Mutations in a minibinder directed at a YqgE/AlgH family protein

The starting design is a 63-residue, three-helix minibinder modelled against a YqgE/AlgH family protein from Verrucomicrobiales.

Target sequence: MQNSPDSPIHLEGQLLIADPSLREGIFNKSVILLAEHSGEQGAYGLILNHPTGQTVGDLLNSEEFSVLSHIPVHLGGPVGQEHLTFVAFWIDSTNPDPMQQLRFATRISAQDAITRTQQPGTLVRAFTGYSGWTEGQLENELRHQSWIPTLPSADLLAHRHEKNLWGELLRNISPYHQILAEAPDDIYSN

Starting design: LKKIIKKMKKVAKKESNPKSNLKDAEELKKLFIEAGYKFDDESYKELVEFVKYLKEKYKEKNQ

Folding the sequences together gives this model.
């Protein structure tokens, strides 16, 4: 995706696919749900595809939360990794605009998560940490093509796609991006 | 696939301007067609934009 100069960018609710050239650190091959995007005032996101290997049960050893105990915990980003948070996802298929069908509620309480996980068609995810951008930072990274925004689909939020999510989304962007994602890192260096 | 990756590396090192980007896209298109890809006006436009992307990323990573 190419951004025009001077165009406002507002991507709340979209996924940010880490560009294949972003090969370093926690964001390597990441897909981020951009949960809040306050124009140039900052942004808040959660990495969807980096499991910690733990479940909610490993972190909350309480009968009160036993309904949540099997939910896998993902690393949502580098900030605040000591805090466990929950997000509910669902699809409003009655919305005629496919760009608006994904709904989510972030930072819901554990009690709300218990209620929502029992509703048909709702996926509850658990995260430690989050991804944050300060004023102007995300816009600058988009201008430098560090992220490829794309619309979410319900298929891609299911746990069964987790390990392949990044590559599956890139194939939907273009066959060129898929080939580039499989190339060695030296395609971009001297 | 390896031919395409090699060509992408060569293209990335070239200067970016409208005429060279079109020329480089035509060269890549030939390799993609050999690999079984099909093109229409929209997918070719995407390939031209992808050539610009390759050159920009190479420039950002190198001085």
């Amino acid at each position: 995706m190419q951004n025009s100069p001077d165009s406002p960018i507002h991507l709340e609710g979209q996924l940010l696919i880490a560009d294949p050239s972003l090969r370093e650190g926690i964001f390597n091959k990441s897909v981020i749900l951009l949960a809040e995007h306050s124009g140039e005032q900052g942004a808040y996101g959660l990495i969807l595809n980096h499991p910690t290997g733990q479940t909610v049960g490993d972190l909350l050893n309480s009968e009160e939360f036993s309904v949540l105990s099997h939910i896998p915990v993902h690393l949502g980003g580098p900030v605040g990794q000591e805090h466990l948070t929950f997000v509910a996802f669902w699809i409003d298929s009655t919305n005629p605009d496919p760009m608006q069908q994904l709904r989510f509620a972030t930072r819901i309480s554990a009690q709300d998560a218990i209620t929502r996980t029992q509703q048909p068609g709702t996926l509850v995810r658990a995260f430690t940490g989050y991804s944050g951008w300060t004023e102007g930072q995300l816009e600058n990274e988009l201008r430098h093509q560090s992220w490829i925004p794309t619309l979410p689909s319900a298929d891609l939020l299911a746990h069964r796609h987790e390990k392949n999510l990044w590559g599956e989304l890139l194939r939907n962007i273009s066959p060129y991006h898929q080939i580039l994602a499989e190339a060695p890192d030296d395609i971009y260096s001297n | 696939l390896k031919k395409i990756i090699k060509k992408m590396k060569k293209v990335a090192k070239k200067e970016s301007n409208p005429k060279s980007n079109l020329k480089d896209a035509e060269e890549l298109k030939k390799l993609f067609i050999e690999a079984g890809y099909k093109f229409d006006d929209e997918s070719y436009k995407e390939l031209v934009e992808f050539v610009k992307y390759l050159k920009e990323k190479y420039k950002e990573k190198n001085q």

Binder helices 1 and 3, helped by F32 from helix 2, meet a target helix bearing Y176, I179 and L180. The far end of helix 3 reaches target D19, S21, H144, Q145 and Y188. All structures, and all gains, losses and neutral effects, are computed rather than measured. Each candidate carries binder mutations made on the baseline, the best design up to that point.

(1) Introduced together, L47F and Y58I are a predicted setback for binding. In the baseline, these helix 3 residues rest against target Y176 and Y188, respectively. The variant cannot be placed reliably, so its contacts are unknown. Phenylalanine may crowd the first site, or isoleucine may fit the second poorly.

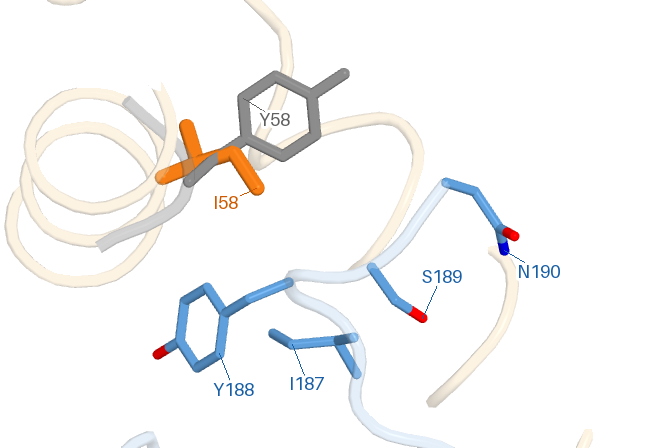
Y58I beside target I187, Y188, S189 and N190, with the old side chain gray, the new one orange and target residues blue. Each close-up shows one of several predicted models, with close polar atoms joined by dashes; a bond that most other predictions lack is treated as absent in the text.

(2) The L1S/M8Y variant is predicted to bind far more tightly than the baseline. At the N-terminus, serine gives up leucine's contact with target I179. In helix 1, M8 touches only I179, whereas Y8 lies against I179 and L180 and hydrogen-bonds to the backbone of target Y176. Binder K57 also gains a hydrogen bond to target S21. A ring that covers nonpolar surface while anchoring its hydroxyl plausibly helps, although the mutations are not separated. Both enter the baseline.

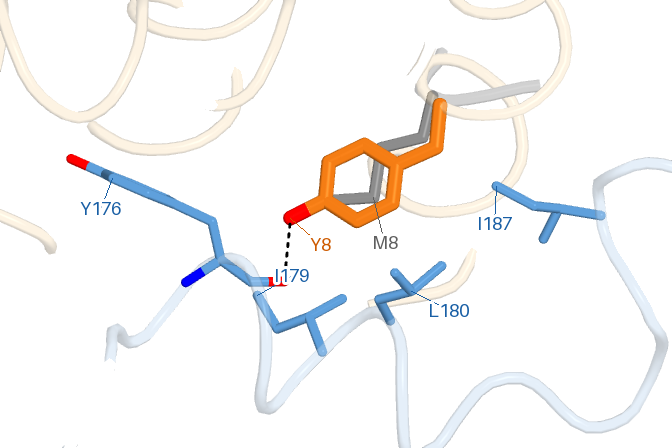
M8Y with target Y176, I179, L180 and I187.

(3) L47S with Y53L is a probable large impairment. Both lie in helix 3, where L47 contacts target Y176, and Y53 hydrogen-bonds to target D19 while touching Q145, H177 and L180. No dependable pose emerges. Serine offers little nonpolar surface and leucine has no hydroxyl, so either could undermine the interface.

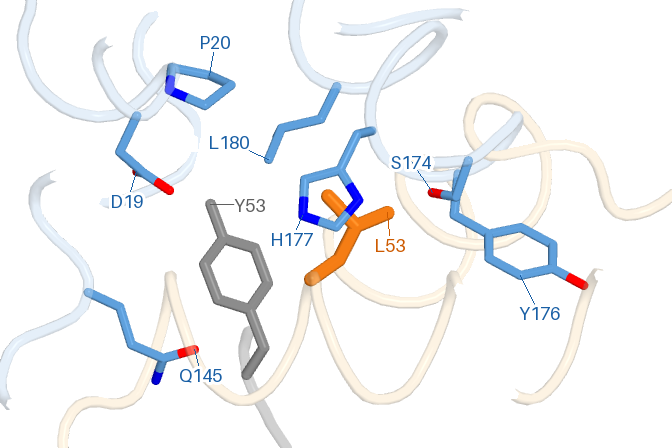
Y53L laid onto the earlier pose, with target D19, Q145, H177 and L180.

(4) With E46L and Y58S, engagement with the target likely fades sharply. In baseline helix 3, E46 only grazes target Y176, and Y58 leans on target Y188. The variant's placement is uncertain. It loses both an acidic group and an aromatic ring, and this pair alone cannot show which matters.

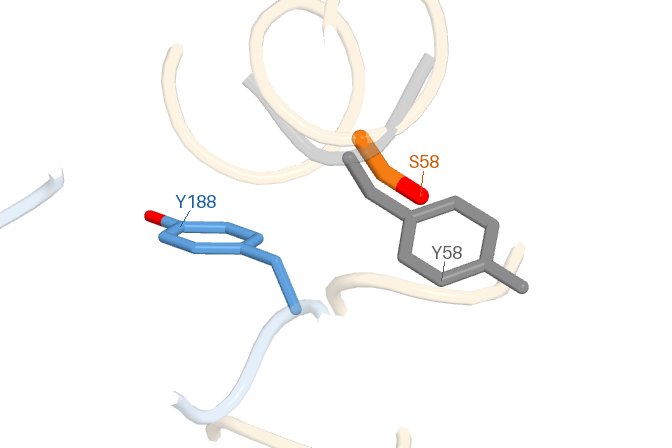
Y58S laid onto the earlier pose, beside target Y188.

(5) For I5M with E60L, the computed verdict is a loss. In helix 1, M5 extends isoleucine's contact with target A183 to I179 and I187. Late in helix 3, L60 touches target H144 as glutamate does, but binder E56 loses its hydrogen bond to target Q145. The wider nonpolar contact may not repay the polar changes near H144 and Q145.

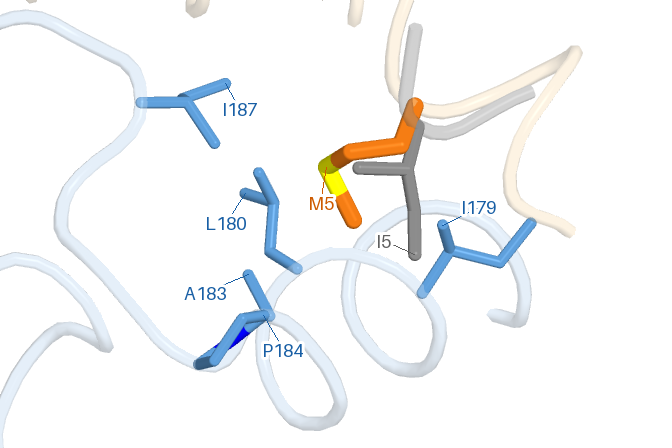
I5M among target I179, L180, A183, P184 and I187.

(6) Introduced together, Y8M and K61L are a large predicted setback. M8 keeps only target I179, losing L180 and the hydrogen bond to the Y176 backbone, and binder F39 also loses contact with Y176. In helix 3, L61 retains target Y188 but lacks lysine's salt bridge to target D186 and hydrogen bond to the target S21 backbone. Both sites shed polar contacts, and the change at position 8 is consistent with a role for tyrosine in candidate 2.

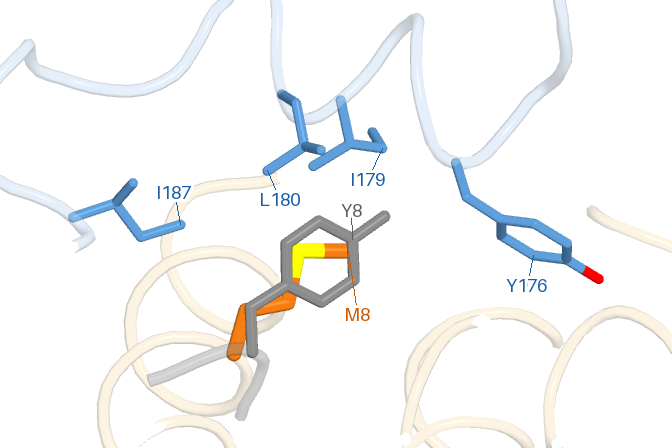
Y8M with target Y176, I179, L180 and I187.

(7) The S1M/E60K variant is expected to bind far less tightly than the baseline. M1 restores an N-terminal contact with target I179. K60 stays against target H144 and adds a hydrogen bond to the R143 backbone, while binder K61 loses its bond to the target S21 backbone. The contacts hardly explain so large a drop, though a positive charge near R143 may be unfavorable.

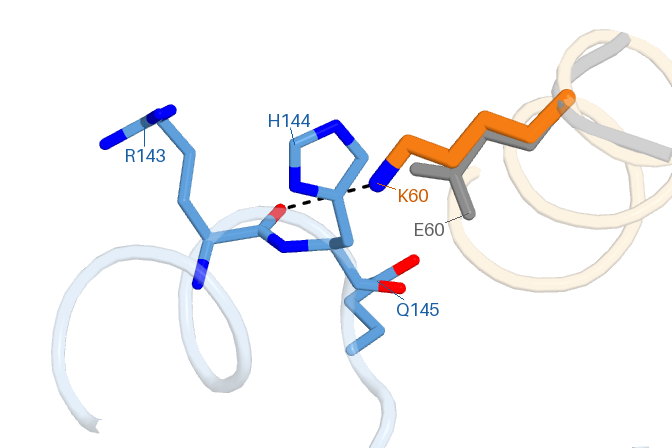
E60K beside target R143, H144 and Q145.

(8) L22E with K61L is a probable improvement. Position 22, in helix 2, makes no lasting target contact with either side chain. L61 again keeps target Y188 while giving up the bonds to target D186 and S21. Binder K57 trades its hydrogen bond to target S21 for close contact with S21 and Q145. These changes do not clearly explain the gain, but they show that K61L can be accommodated, which points toward Y8M in candidate 6. Both mutations enter the baseline.

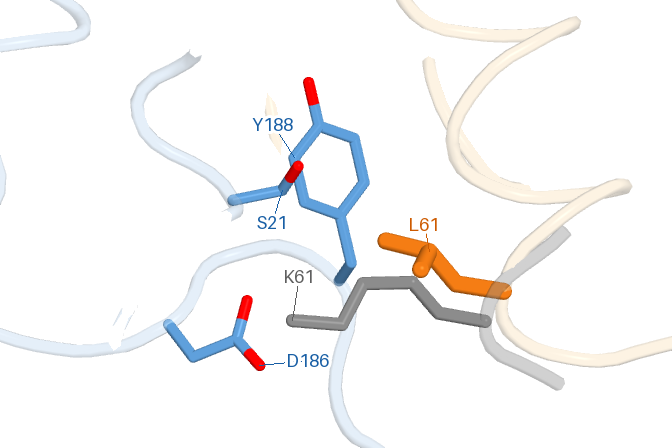
K61L with target S21, D186 and Y188.

(9) With F32L and E60L, engagement likely fades. F32, in helix 2, spans target Y176 and I179, whereas leucine reaches only Y176. L60 touches target Q145 as well as H144. Elsewhere, binder Y37 gains target I179 and K57 regains its hydrogen bond to target S21, but L54 loses target L180 and Y58 loses a hydrogen bond to target N190. A smaller residue at 32 may loosen the nonpolar patch, though E60L also appears in the weaker candidate 5.

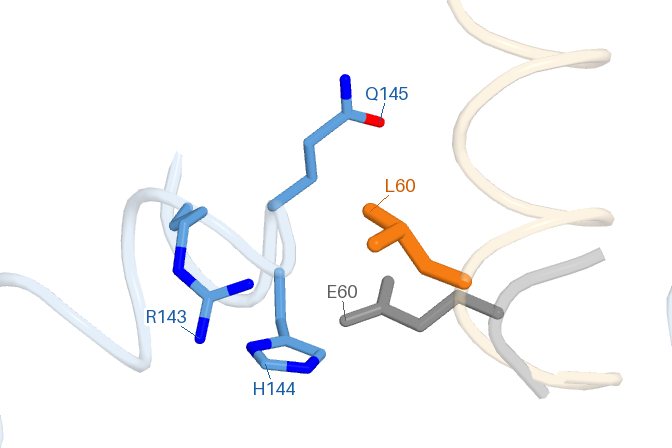
E60L beside target R143, H144 and Q145.

(10) For I4M with K13H, both in helix 1, the computed verdict is a loss. M4 touches target I179 just as isoleucine does. K13 has no persistent partner, whereas H13 meets target Y188 and hydrogen-bonds to N190. The decline is not evident from these contacts, so a new hydrogen bond is no guarantee of a better prediction.

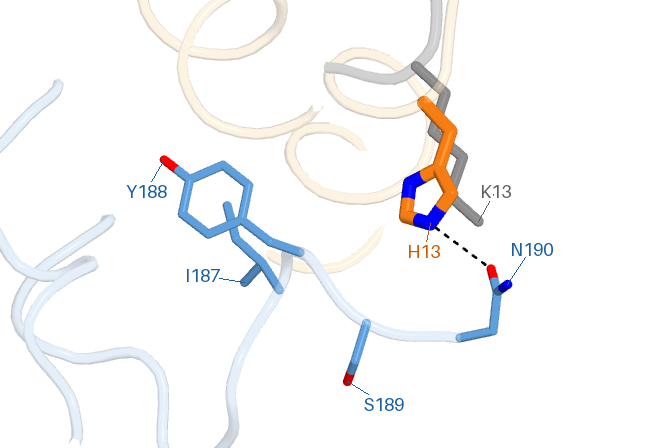
K13H near target I187, Y188, S189 and N190.

(11) Introduced together, Y58S and K59R are predicted to be about neutral for binding. S58 still touches target Y188 but loses tyrosine's hydrogen bond to N190. Its helix 3 neighbor at 59 has no stable target contact as lysine or arginine. The ring at 58 thus seems dispensable here, which casts suspicion on E46L in candidate 4, although the baseline has since changed. Neither mutation is carried forward.

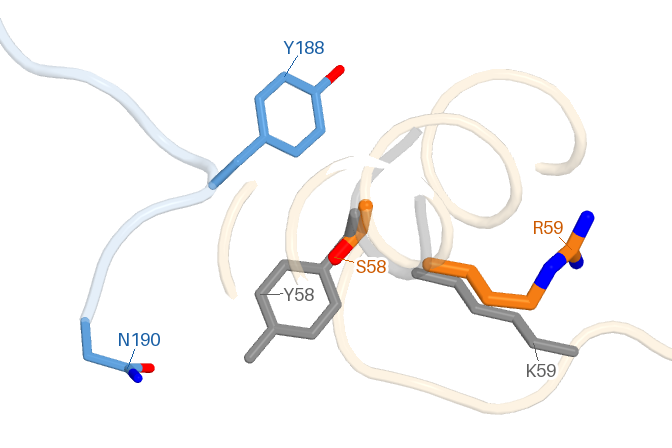
Y58S and K59R with target Y188 and N190.

(12) The E46I/E56N variant is predicted to bind far less tightly than the baseline. In helix 3, I46 presses against target Y176 and I179, where glutamate only brushes Y176, and N56 loses a marginal contact with target Q145. The binder shifts: I4 leaves target I179, I5 moves from target A183 to P184, and Y8 reaches target E182 and switches its hydrogen bond from the Y176 backbone to that of I179. As with candidate 4, a nonpolar residue at 46 may compete with the original arrangement.

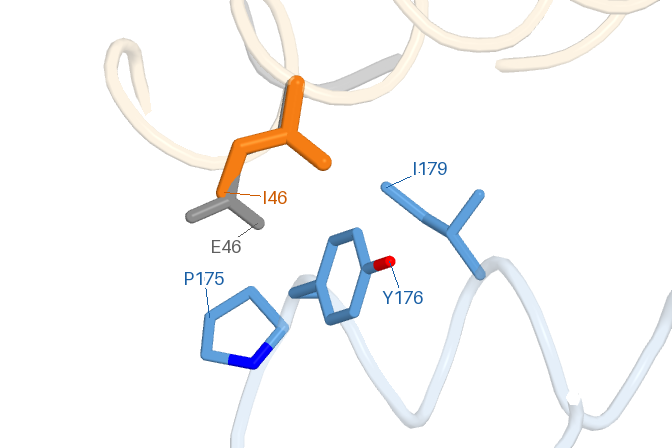
E46I with target P175, Y176 and I179, the old binder laid onto the new pose.

(13) A12I with L47W is a probable large impairment. In the baseline, A12 of helix 1 sits against target Y188, and L47 against target Y176. The model finds no trustworthy placement for the variant. Both mutations add bulk at existing contacts, so crowding at either is a reasonable inference.

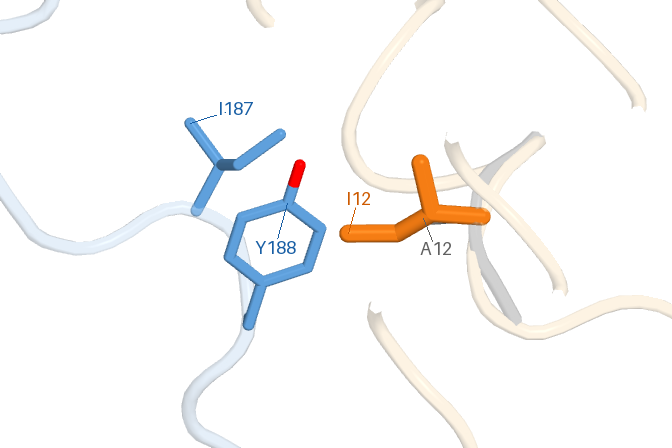
A12I laid onto the earlier pose, beside target I187 and Y188.

(14) With L47Q and Y53A, engagement likely fades sharply. The pose is again unresolved. Glutamine puts a polar amide where leucine meets target Y176, and alanine removes both the hydroxyl that bonds to target D19 and the ring that covers Q145, H177 and L180. As in candidate 3, the two positions change together and their effects cannot be separated.

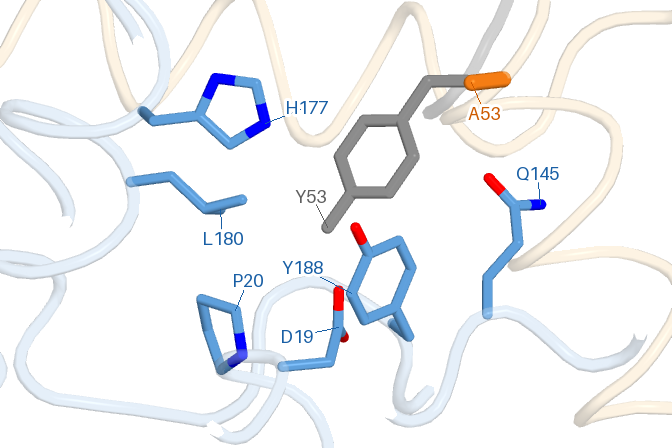
Y53A laid onto the earlier pose, with target D19, Q145, H177 and L180.

(15) For I5V with Y8Q, the computed verdict is a large loss. Baseline I5 contacts target I179 and A183, and Y8 lies across target Y176, I179 and L180. The variant has no well-defined pose. Valine shortens the first side chain, and glutamine, though able to hydrogen-bond, probably cannot replace the second's broad ring.

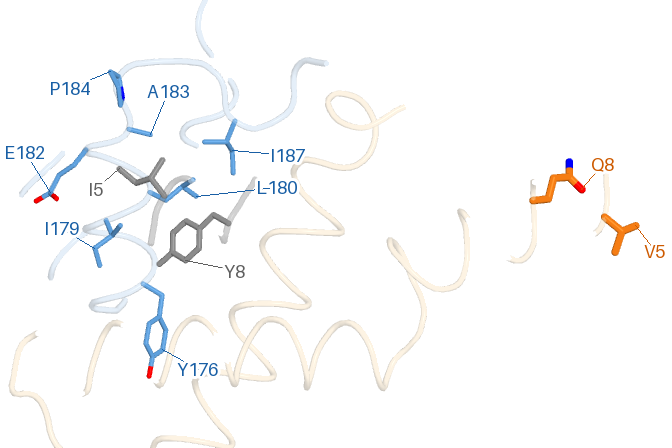
Y8Q and I5V laid onto the earlier pose, with target Y176, I179, L180 and A183.

(16) Introduced together, Y8L and E60K are a large predicted setback. The variant cannot be positioned with confidence. Leucine is nonpolar but cannot make tyrosine's bond to the target Y176 backbone, and lysine reverses the charge beside target H144. Either could contribute, since every other replacement tried at Y8 or E60 also accompanies a decline.

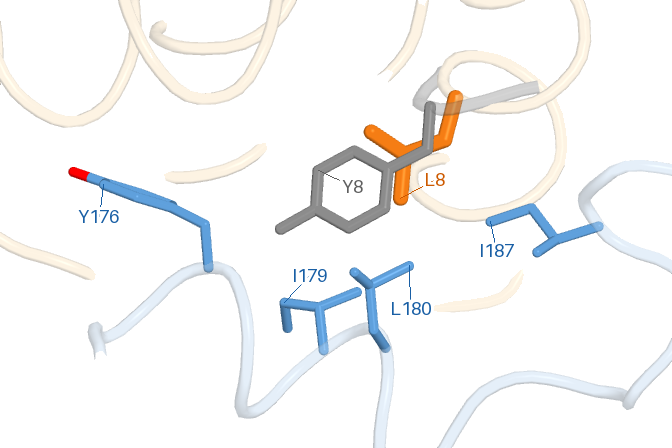
Y8L with target Y176, I179, L180 and I187.

The best design is candidate 8, which carries L1S, M8Y, L22E and K61L. It has a confidently modelled interface and is predicted to bind far better than the starting design.

Final design: SKKIIKKYKKVAKKESNPKSNEKDAEELKKLFIEAGYKFDDESYKELVEFVKYLKEKYKELNQ

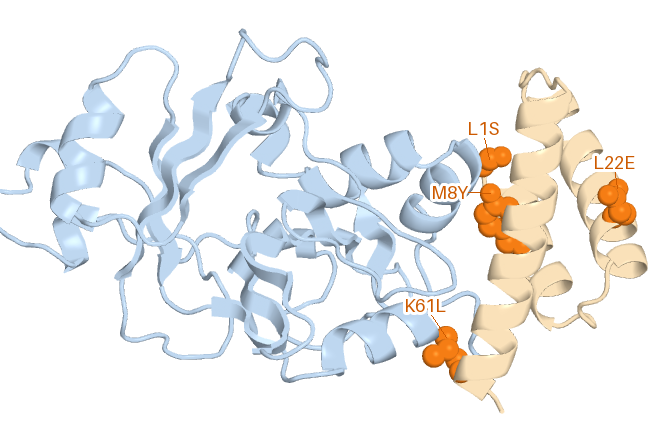
The final complex, with the target pale blue, the binder pale orange and side chains that differ from the start as orange spheres.

Because mutations come in pairs, preferences at single positions remain inferences. The predictions favor a nonpolar and aromatic surface around target Y176, I179 and L180, supplied by binder I4, I5, Y8, F32, L47, F50 and L54. The best-supported choice is tyrosine at 8, which combines broad contact with a hydrogen bond to the target backbone. Position 47 appears to suit a medium-sized aliphatic side chain, since aromatic and polar replacements all occur in weaker candidates.

Toward the end of helix 3, the predictions favor keeping binder Y53 and K57, which form a hydrogen bond and a salt bridge, respectively, with target D19, and E60 beside target H144. Target Y188 is served by a small residue at binder position 12 and accepts leucine at 61, while position 58 can tolerate serine. The changes to avoid, on these predictions, are removing the tyrosines at 8 or 53, enlarging 12 or 47, making 47 polar or 46 nonpolar, and placing leucine or lysine at 60.